# Fitting a minibinder to the helical face of a DUF86 protein

The surface this binder covers is a mostly helical face of a DUF86 domain-containing protein from Bacteroidales. It mixes nonpolar and charged side chains, with tyrosine-bearing loops alongside. The binder is a 94-residue helical miniprotein. All structures here are computer models, and every effect on binding is a prediction that no experiment has checked.

Target sequence: MREEIRNVGRLEHMLQAINVLLEYRDKYSETDIKNDPILFFGFAKHIEIIGEAAYKLTLEYKAQHKEAPWAPIEKMRHILVHGYYKIDKDSVMQVLKEDIEPLKPIIQKLFDEELEKHKDEI

Starting binder: EDEEEFLEEILEFLEELAEIFERVLLSENKEERLKFALLYIDANLIQVAMEEDDDDDDEDDDEYYELKAEILDKFKSEFKELLKEVEEEEEEEQ

The predicted pose of the binder on its target:
Amino acid sequence: MREEIRNVGRLEHMLQAINVLLEYRDKYSETDIKNDPILFFGFAKHIEIIGEAAYKLTLEYKAQHKEAPWAPIEKMRHILVHGYYKIDKDSVMQVLKEDIEPLKPIIQKLFDEELEKHKDEI
Amino acid sequence: EDEEEFLEEILEFLEELAEIFERVLLSENKEERLKFALLYIDANLIQVAMEEDDDDDDEDDDEYYELKAEILDKFKSEFKELLKEVEEEEEEEQ
């Protein structure tokens, strides 16, 4: 029960990051994002947050909600190399251009449903 | 072993923040870049909060994330102060 309440917070973290990415994505060109460390690390970190939050959802929750592509989302947690491996900047741009916007309606619906389900425990 | 990895991760994180700070200082569009840098810092603070809530096999990770949060809070304060100065300069030029 308490672990399921953490799922609400994880979904909220995913939405917050998705919204930041979508707000700022169209303000900059691909060249600007790839060549500016402020932009590059900022976008990459938010992508990583989406994957990290999805990874931390309970296994039971993800098994019950197969409408989300959990495995691809969880792999986003590896988008930023911990100084050990250089990340492919084209991979960051591909995720940003193709993968984030479709997630928003899915994660928004899941968050709204989980928040309502657990509103008395929050 | 684990201490050496811990130190390397902290140093690399500090290098990222230092590079961001340097790029802001050299930027012609400081206000916008500072706002985005603050979003980067806030995302890192969210990550720290998620890691502290996790099923904890390794209490050394807690110390790492506490130090990371302390560093993030210090940089956040410095970036907010710089943003305020930048916003004041733009108002005076008008």

Each round makes two swaps in the reference, the best design so far, which is initially the starting binder. Residues belong to the binder unless marked as the target's.

## Helix 2 and its neighbors on helix 1

Problem: What do F36L and A37M do in helix 2?

Solution: The variant is expected to be a much weaker binder, and its placement is uncertain. Phe36 nestles among target Tyr24, Ile38, Leu39, Gly42 and Phe43, while Ala37 only grazes target Ile38. Leucine may underfill the ring's space, or methionine may crowd its neighbors.

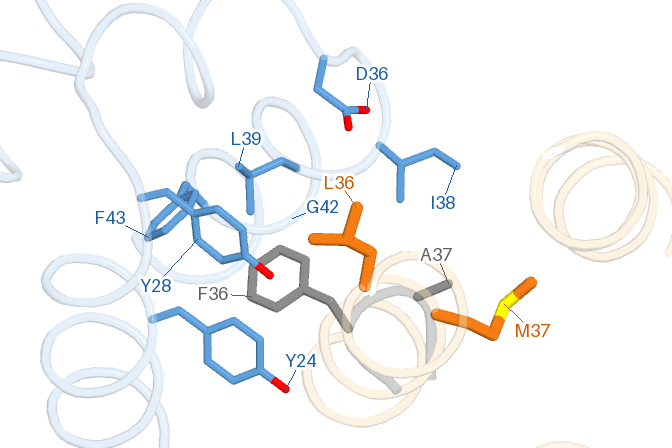
F36L and A37M near target Tyr24, Ile38 and Phe43, with old side chains gray, new ones orange and target residues blue. Dashes in these pictures mark polar contacts in a single prediction; the text follows the consensus of the predictions, so the two can differ.

Problem: How do E12K in helix 1 and E32Q in helix 2 fare?

Solution: They score far below the reference, with no reliable binding position. Glu12 only brushes target His82, and Glu32 target Lys27 and Tyr28. Such light contacts do not explain the loss, though the shift toward positive charge might matter.

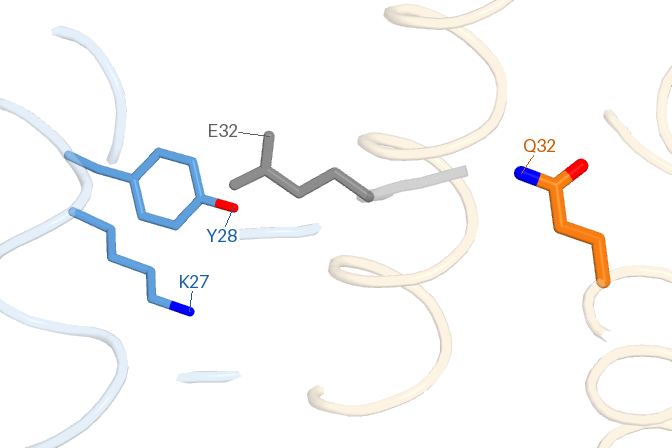
E32Q, overlaid on the earlier pose, beside target Lys27 and Tyr28.

Problem: What follows from I20M in helix 1 and M50R in helix 2?

Solution: The predicted effect is strongly negative, and the new contacts are uncertain. Ile20 rests on target Ile38, while Met50 lies among target Arg10, His13, Ile49, Glu52, Ala53 and Lys56. Arginine may fit poorly near those basic side chains, although I20M could contribute.

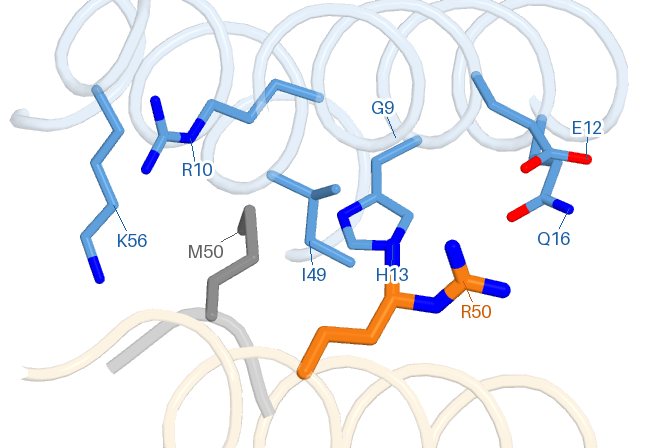
M50R among target Arg10, His13, Ile49 and Lys56.

Problem: What if E32V and A37M add nonpolar surface to helix 2?

Solution: Much weaker binding is predicted, without a dependable pose. Both original residues meet the target only lightly. A37M appears in a second losing pair, which hints at limited room beside target Ile38 but does not isolate the cause.

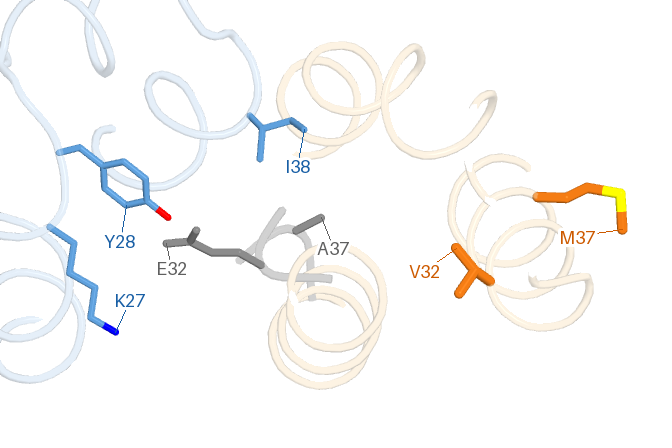
A37M and E32V, overlaid on the earlier pose, near target Lys27, Tyr28 and Ile38.

Problem: How does E19N in helix 1 combine with M50V?

Solution: The pair scores far below the reference and cannot be placed with confidence. Glu19 has no lasting target contact, so suspicion falls on position 50. Valine and arginine both accompany losses there, suggesting a need for a side chain both long and uncharged.

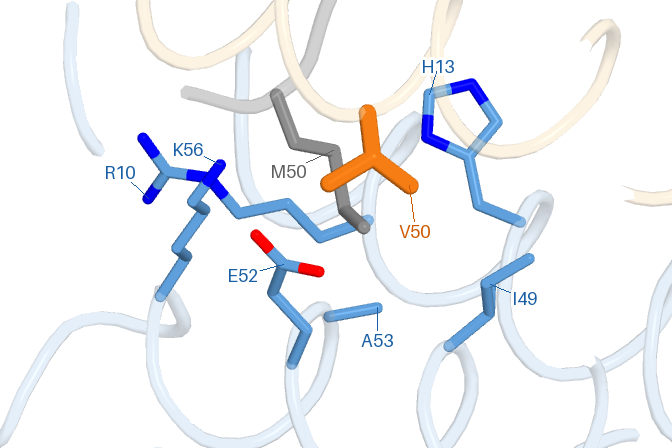
M50V among target Arg10, His13, Ile49 and Ala53.

Problem: What comes of N44Q and E51N, both in helix 2?

Solution: The predicted effect is negative, and the pose is unresolved. Asn44 hydrogen-bonds to target Lys45, while Glu51 forms a salt bridge with target Lys56 despite lying near target Glu52. Neutralizing Glu51 should relieve repulsion but sacrifice the bridge, and the longer Gln44 may fit less well.

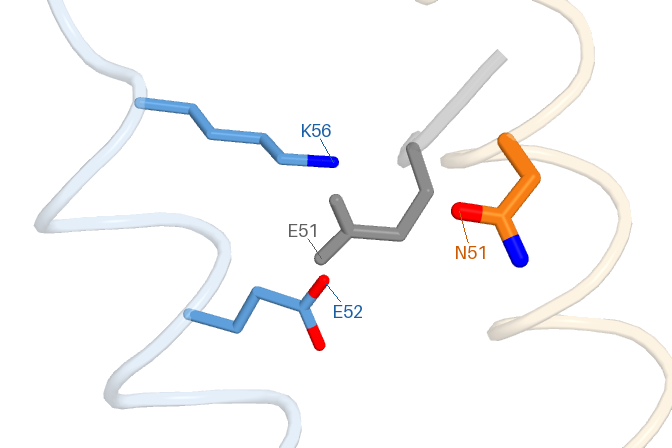
E51N beside target Glu52 and Lys56.

## Helix 1 and the middle of the face

Problem: Where do E16V in helix 1 and E85K in helix 3 leave the design?

Solution: It is expected to be a stronger binder, and both swaps enter the reference. Val16 lies against target Phe41, as glutamate does, and Gln47 gains packing against target Glu52. A nonpolar side chain plausibly suits the aromatic ring better. Position 85 has no stable target contact either way, but its charge reversal could contribute.

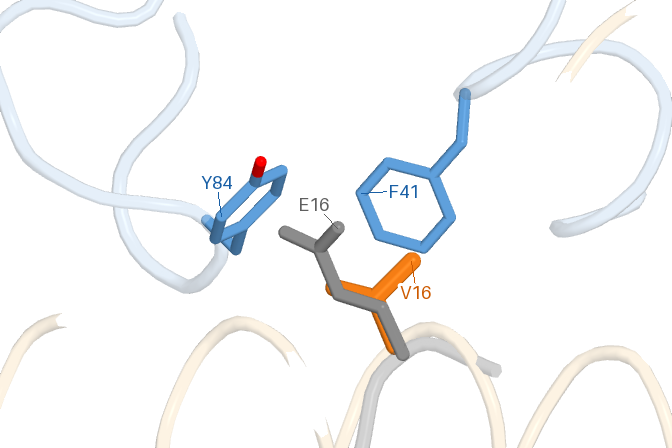
E16V near target Phe41 and Tyr84.

Problem: What happens when E12T accompanies N44Q?

Solution: This round scores far below the new reference. Position 12 loses its faint contact with target Gly83 and Tyr84, while Gln44 keeps the hydrogen bond to target Lys45. Ile46 gains packing against target Ile49, and Gln47 loses its packing against target Glu52. Both N44Q variants lose, so length may matter even when the bond survives.

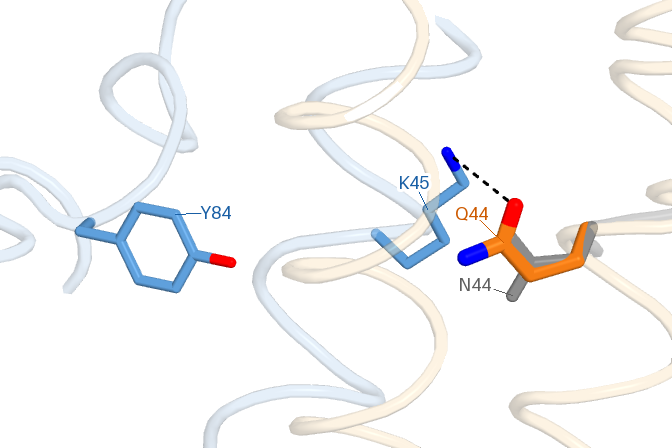
N44Q beside target Lys45 and Tyr84.

Problem: How does helix 1 respond to F13I and I20V?

Solution: A much weaker binder is expected. Val20 still meets target Ile38, and neither residue at 13 steadily touches the target. Glu32 gains packing against target Tyr28, but Tyr40 and Asn44 lose theirs against target Gly42 and Lys45, respectively, and Glu51 loses its salt bridge. The smaller side chains may alter how the helices sit.

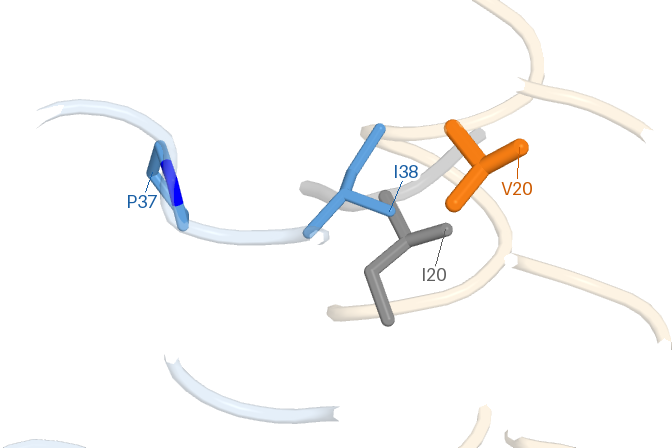
I20V near target Pro37 and Ile38.

Problem: What is the effect of V16A with Q47E in helix 2?

Solution: The predicted effect is strongly negative. Ala16 contacts target Tyr84 instead of Phe41. Gln47 hydrogen-bonds to target Lys45 and Glu52, whereas Glu47 forms a salt bridge with that lysine but sits near target Glu48. Met50 also loses contact with target Arg10 and Lys56. Repulsion and lost packing may outweigh the new bridge.

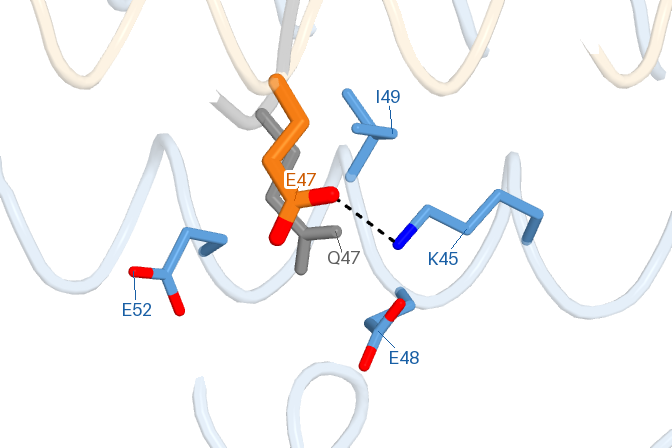
Q47E among target Lys45, Glu48, Ile49 and Glu52.

## Along helix 2

Problem: How do F13M and the charge reversal E32R compare with the reference?

Solution: They score far below it, leaving the pose in doubt. Glu32 hydrogen-bonds to target Tyr28 in the reference, and arginine cannot accept a bond as a carboxylate does. Phe13 makes no regular target contact but might support the binder's fold.

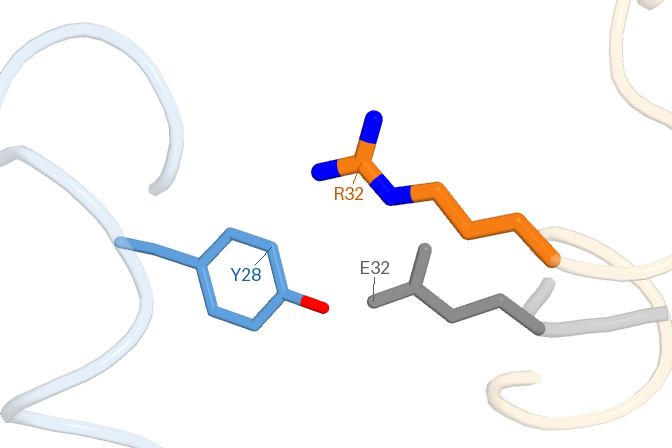
E32R beside target Tyr28.

Problem: What about Y40L, with D54S in the loop after helix 2?

Solution: Binding is predicted to be much weaker. Leu40 retains contact with target Phe41, Gly42 and Lys45, but Ser54 gives up a salt bridge with target Lys56. Gln47 trades a hydrogen bond to target Glu52 for one to target Glu48, and Glu12 gains one to the backbone of target Tyr84. Losing the ring, the bridge or both could be responsible.

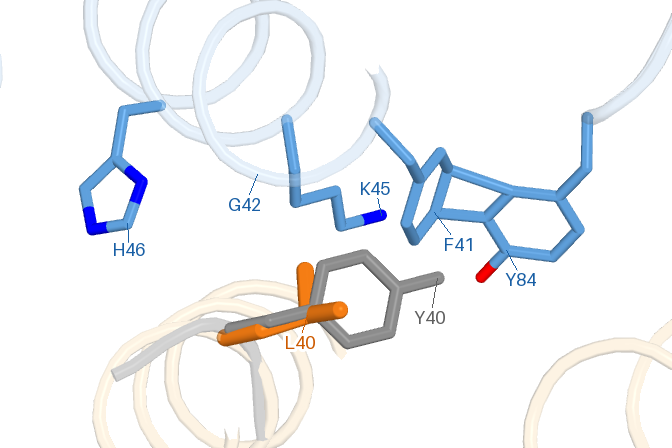
Y40L near target Phe41, Gly42 and Lys45.

Problem: What do R33W and A37T bring?

Solution: The variant scores far below the reference and has no trustworthy placement. Arg33 forms a salt bridge with target Asp36 and leans on target Ile38. Tryptophan cannot supply that charge, and branched threonine generally suits a helix less well than alanine.

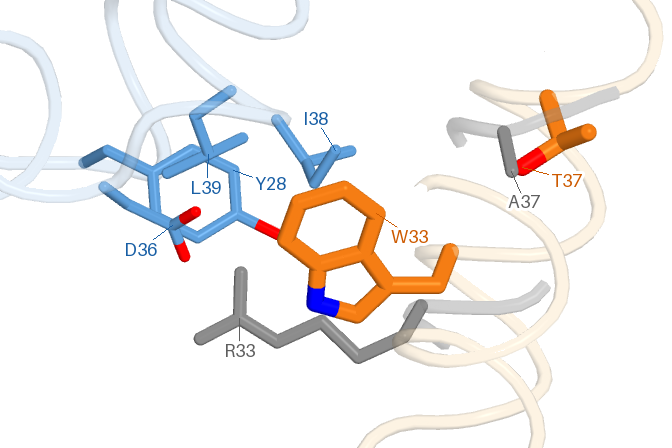
R33W and A37T near target Asp36, Ile38 and Leu39.

Problem: What if R33Q and Q47R move a positive charge along the helix?

Solution: The predicted effect is strongly negative, with no clear binding arrangement. Gln33 cannot keep the salt bridge with target Asp36. Arg47 would have acidic neighbors, but also target Lys45. Since either charge at 47 accompanies a loss, neutral glutamine may best suit this mixed patch.

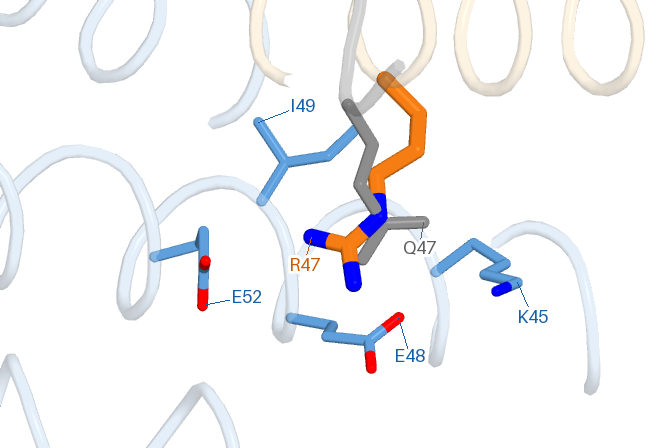
Q47R among target Lys45, Glu48, Ile49 and Glu52.

Problem: How do E19L and Y40F change the picture?

Solution: The design is expected to be a much stronger binder and becomes the reference. Leu19 rests against target Pro37, as Glu19 does in the outgoing reference. Phe40 keeps tyrosine's contacts and adds target Tyr84. Val16, Ile20 and Glu32 gain packing against target Tyr85, Phe41 and Tyr28, respectively. Removing a charge and a hydroxyl may make these surfaces easier to bury, though the credit cannot be divided.

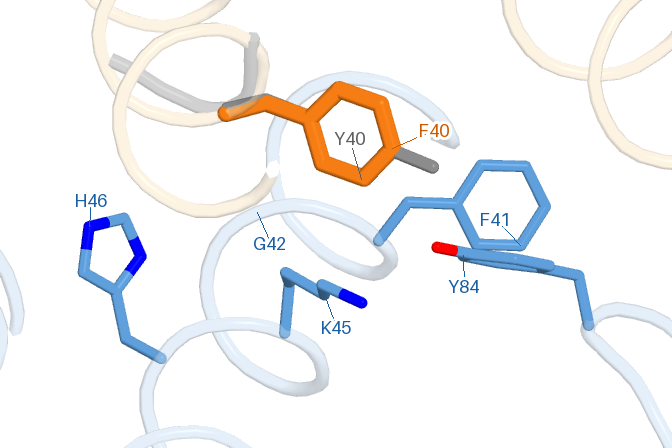
Y40F among target Phe41, Gly42, Lys45 and Tyr84.

Problem: What results from E32D and N44L?

Solution: The pair scores far below the reference, and its contacts cannot be read reliably. Aspartate keeps the charge but may fall short of target Tyr28. Leucine's side chain cannot reproduce the hydrogen bond from Asn44 to target Lys45.

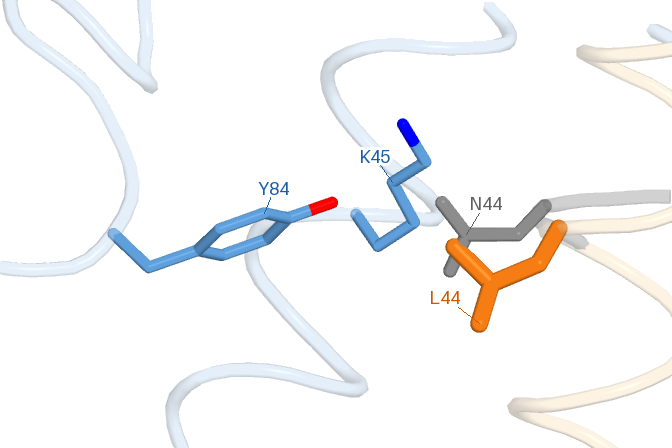
N44L beside target Lys45 and Tyr84.

## The rim of the interface

Problem: How do D53E at the end of helix 2 and D61L in helix 3 fare?

Solution: The predicted effect is positive, and both swaps are carried forward. Either acid at 53 makes a backbone hydrogen bond with target Arg6 and a salt bridge with target Arg10. Position 61 has no persistent target contact before or after, so the contacts leave this gain unexplained.

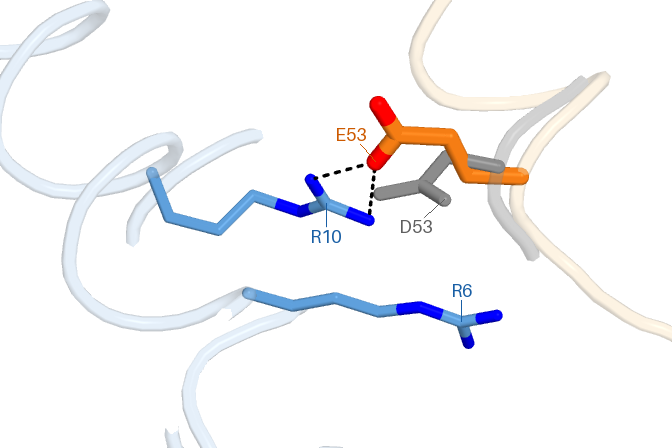
D53E near target Arg6 and Arg10.

Problem: What do E15S and L26K do on helix 1?

Solution: Predicted binding is about the same, so the reference stands. Ser15 hydrogen-bonds to target Tyr85, which glutamate only skims, while position 26 forms no lasting contact. A new bond at the rim may merely replace one with water.

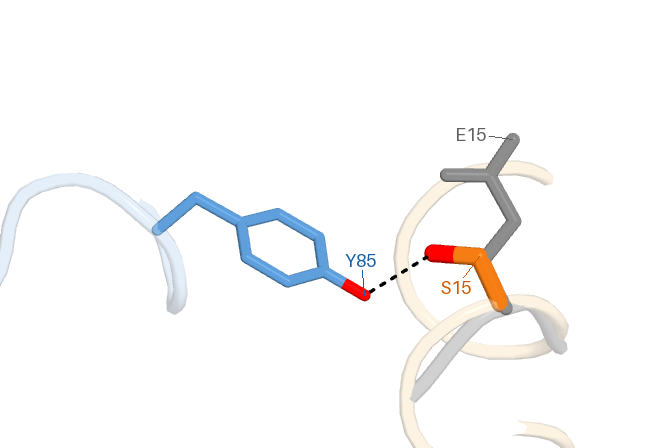
E15S beside target Tyr85.

## The whole interface

The best design carries E16V, E19L, Y40F, D53E, D61L and E85K. Its interface is modeled with confidence, and it is expected to be a much stronger binder than the start.

Final binder: EDEEEFLEEILEFLEVLALIFERVLLSENKEERLKFALLFIDANLIQVAMEEEDDDDDEDLDEYYELKAEILDKFKSEFKELLKKVEEEEEEEQ

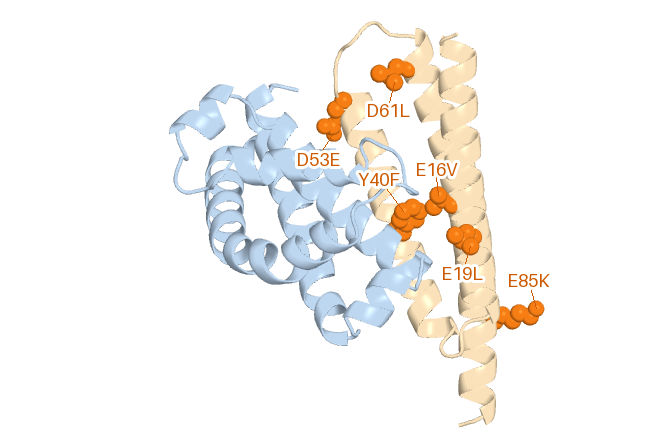
The final complex, with the target pale blue, the binder pale orange and side chains that differ from the start as orange spheres.

Because the swaps come in pairs, each position's preference is an inference. The predictions favor nonpolar Val16, Leu19 and Ile20 over target Pro37, Ile38 and Phe41, with phenylalanines at 36 and 40 in the heart of the interface. Farther along helix 2, they favor a long, uncharged Met50 near target His13 and Ala53.

Around this packing, they favor polar groups of suitable reach and charge: Glu32 for target Tyr28, Arg33 for target Asp36, neutral Asn44 and Gln47 for target Lys45, and acids at 51, 53 and 54 for target Lys56 and Arg10. They argue against shrinking the nonpolar anchors, enlarging Ala37 or Asn44, placing a charge at 47 or 50, and giving up the existing salt bridges.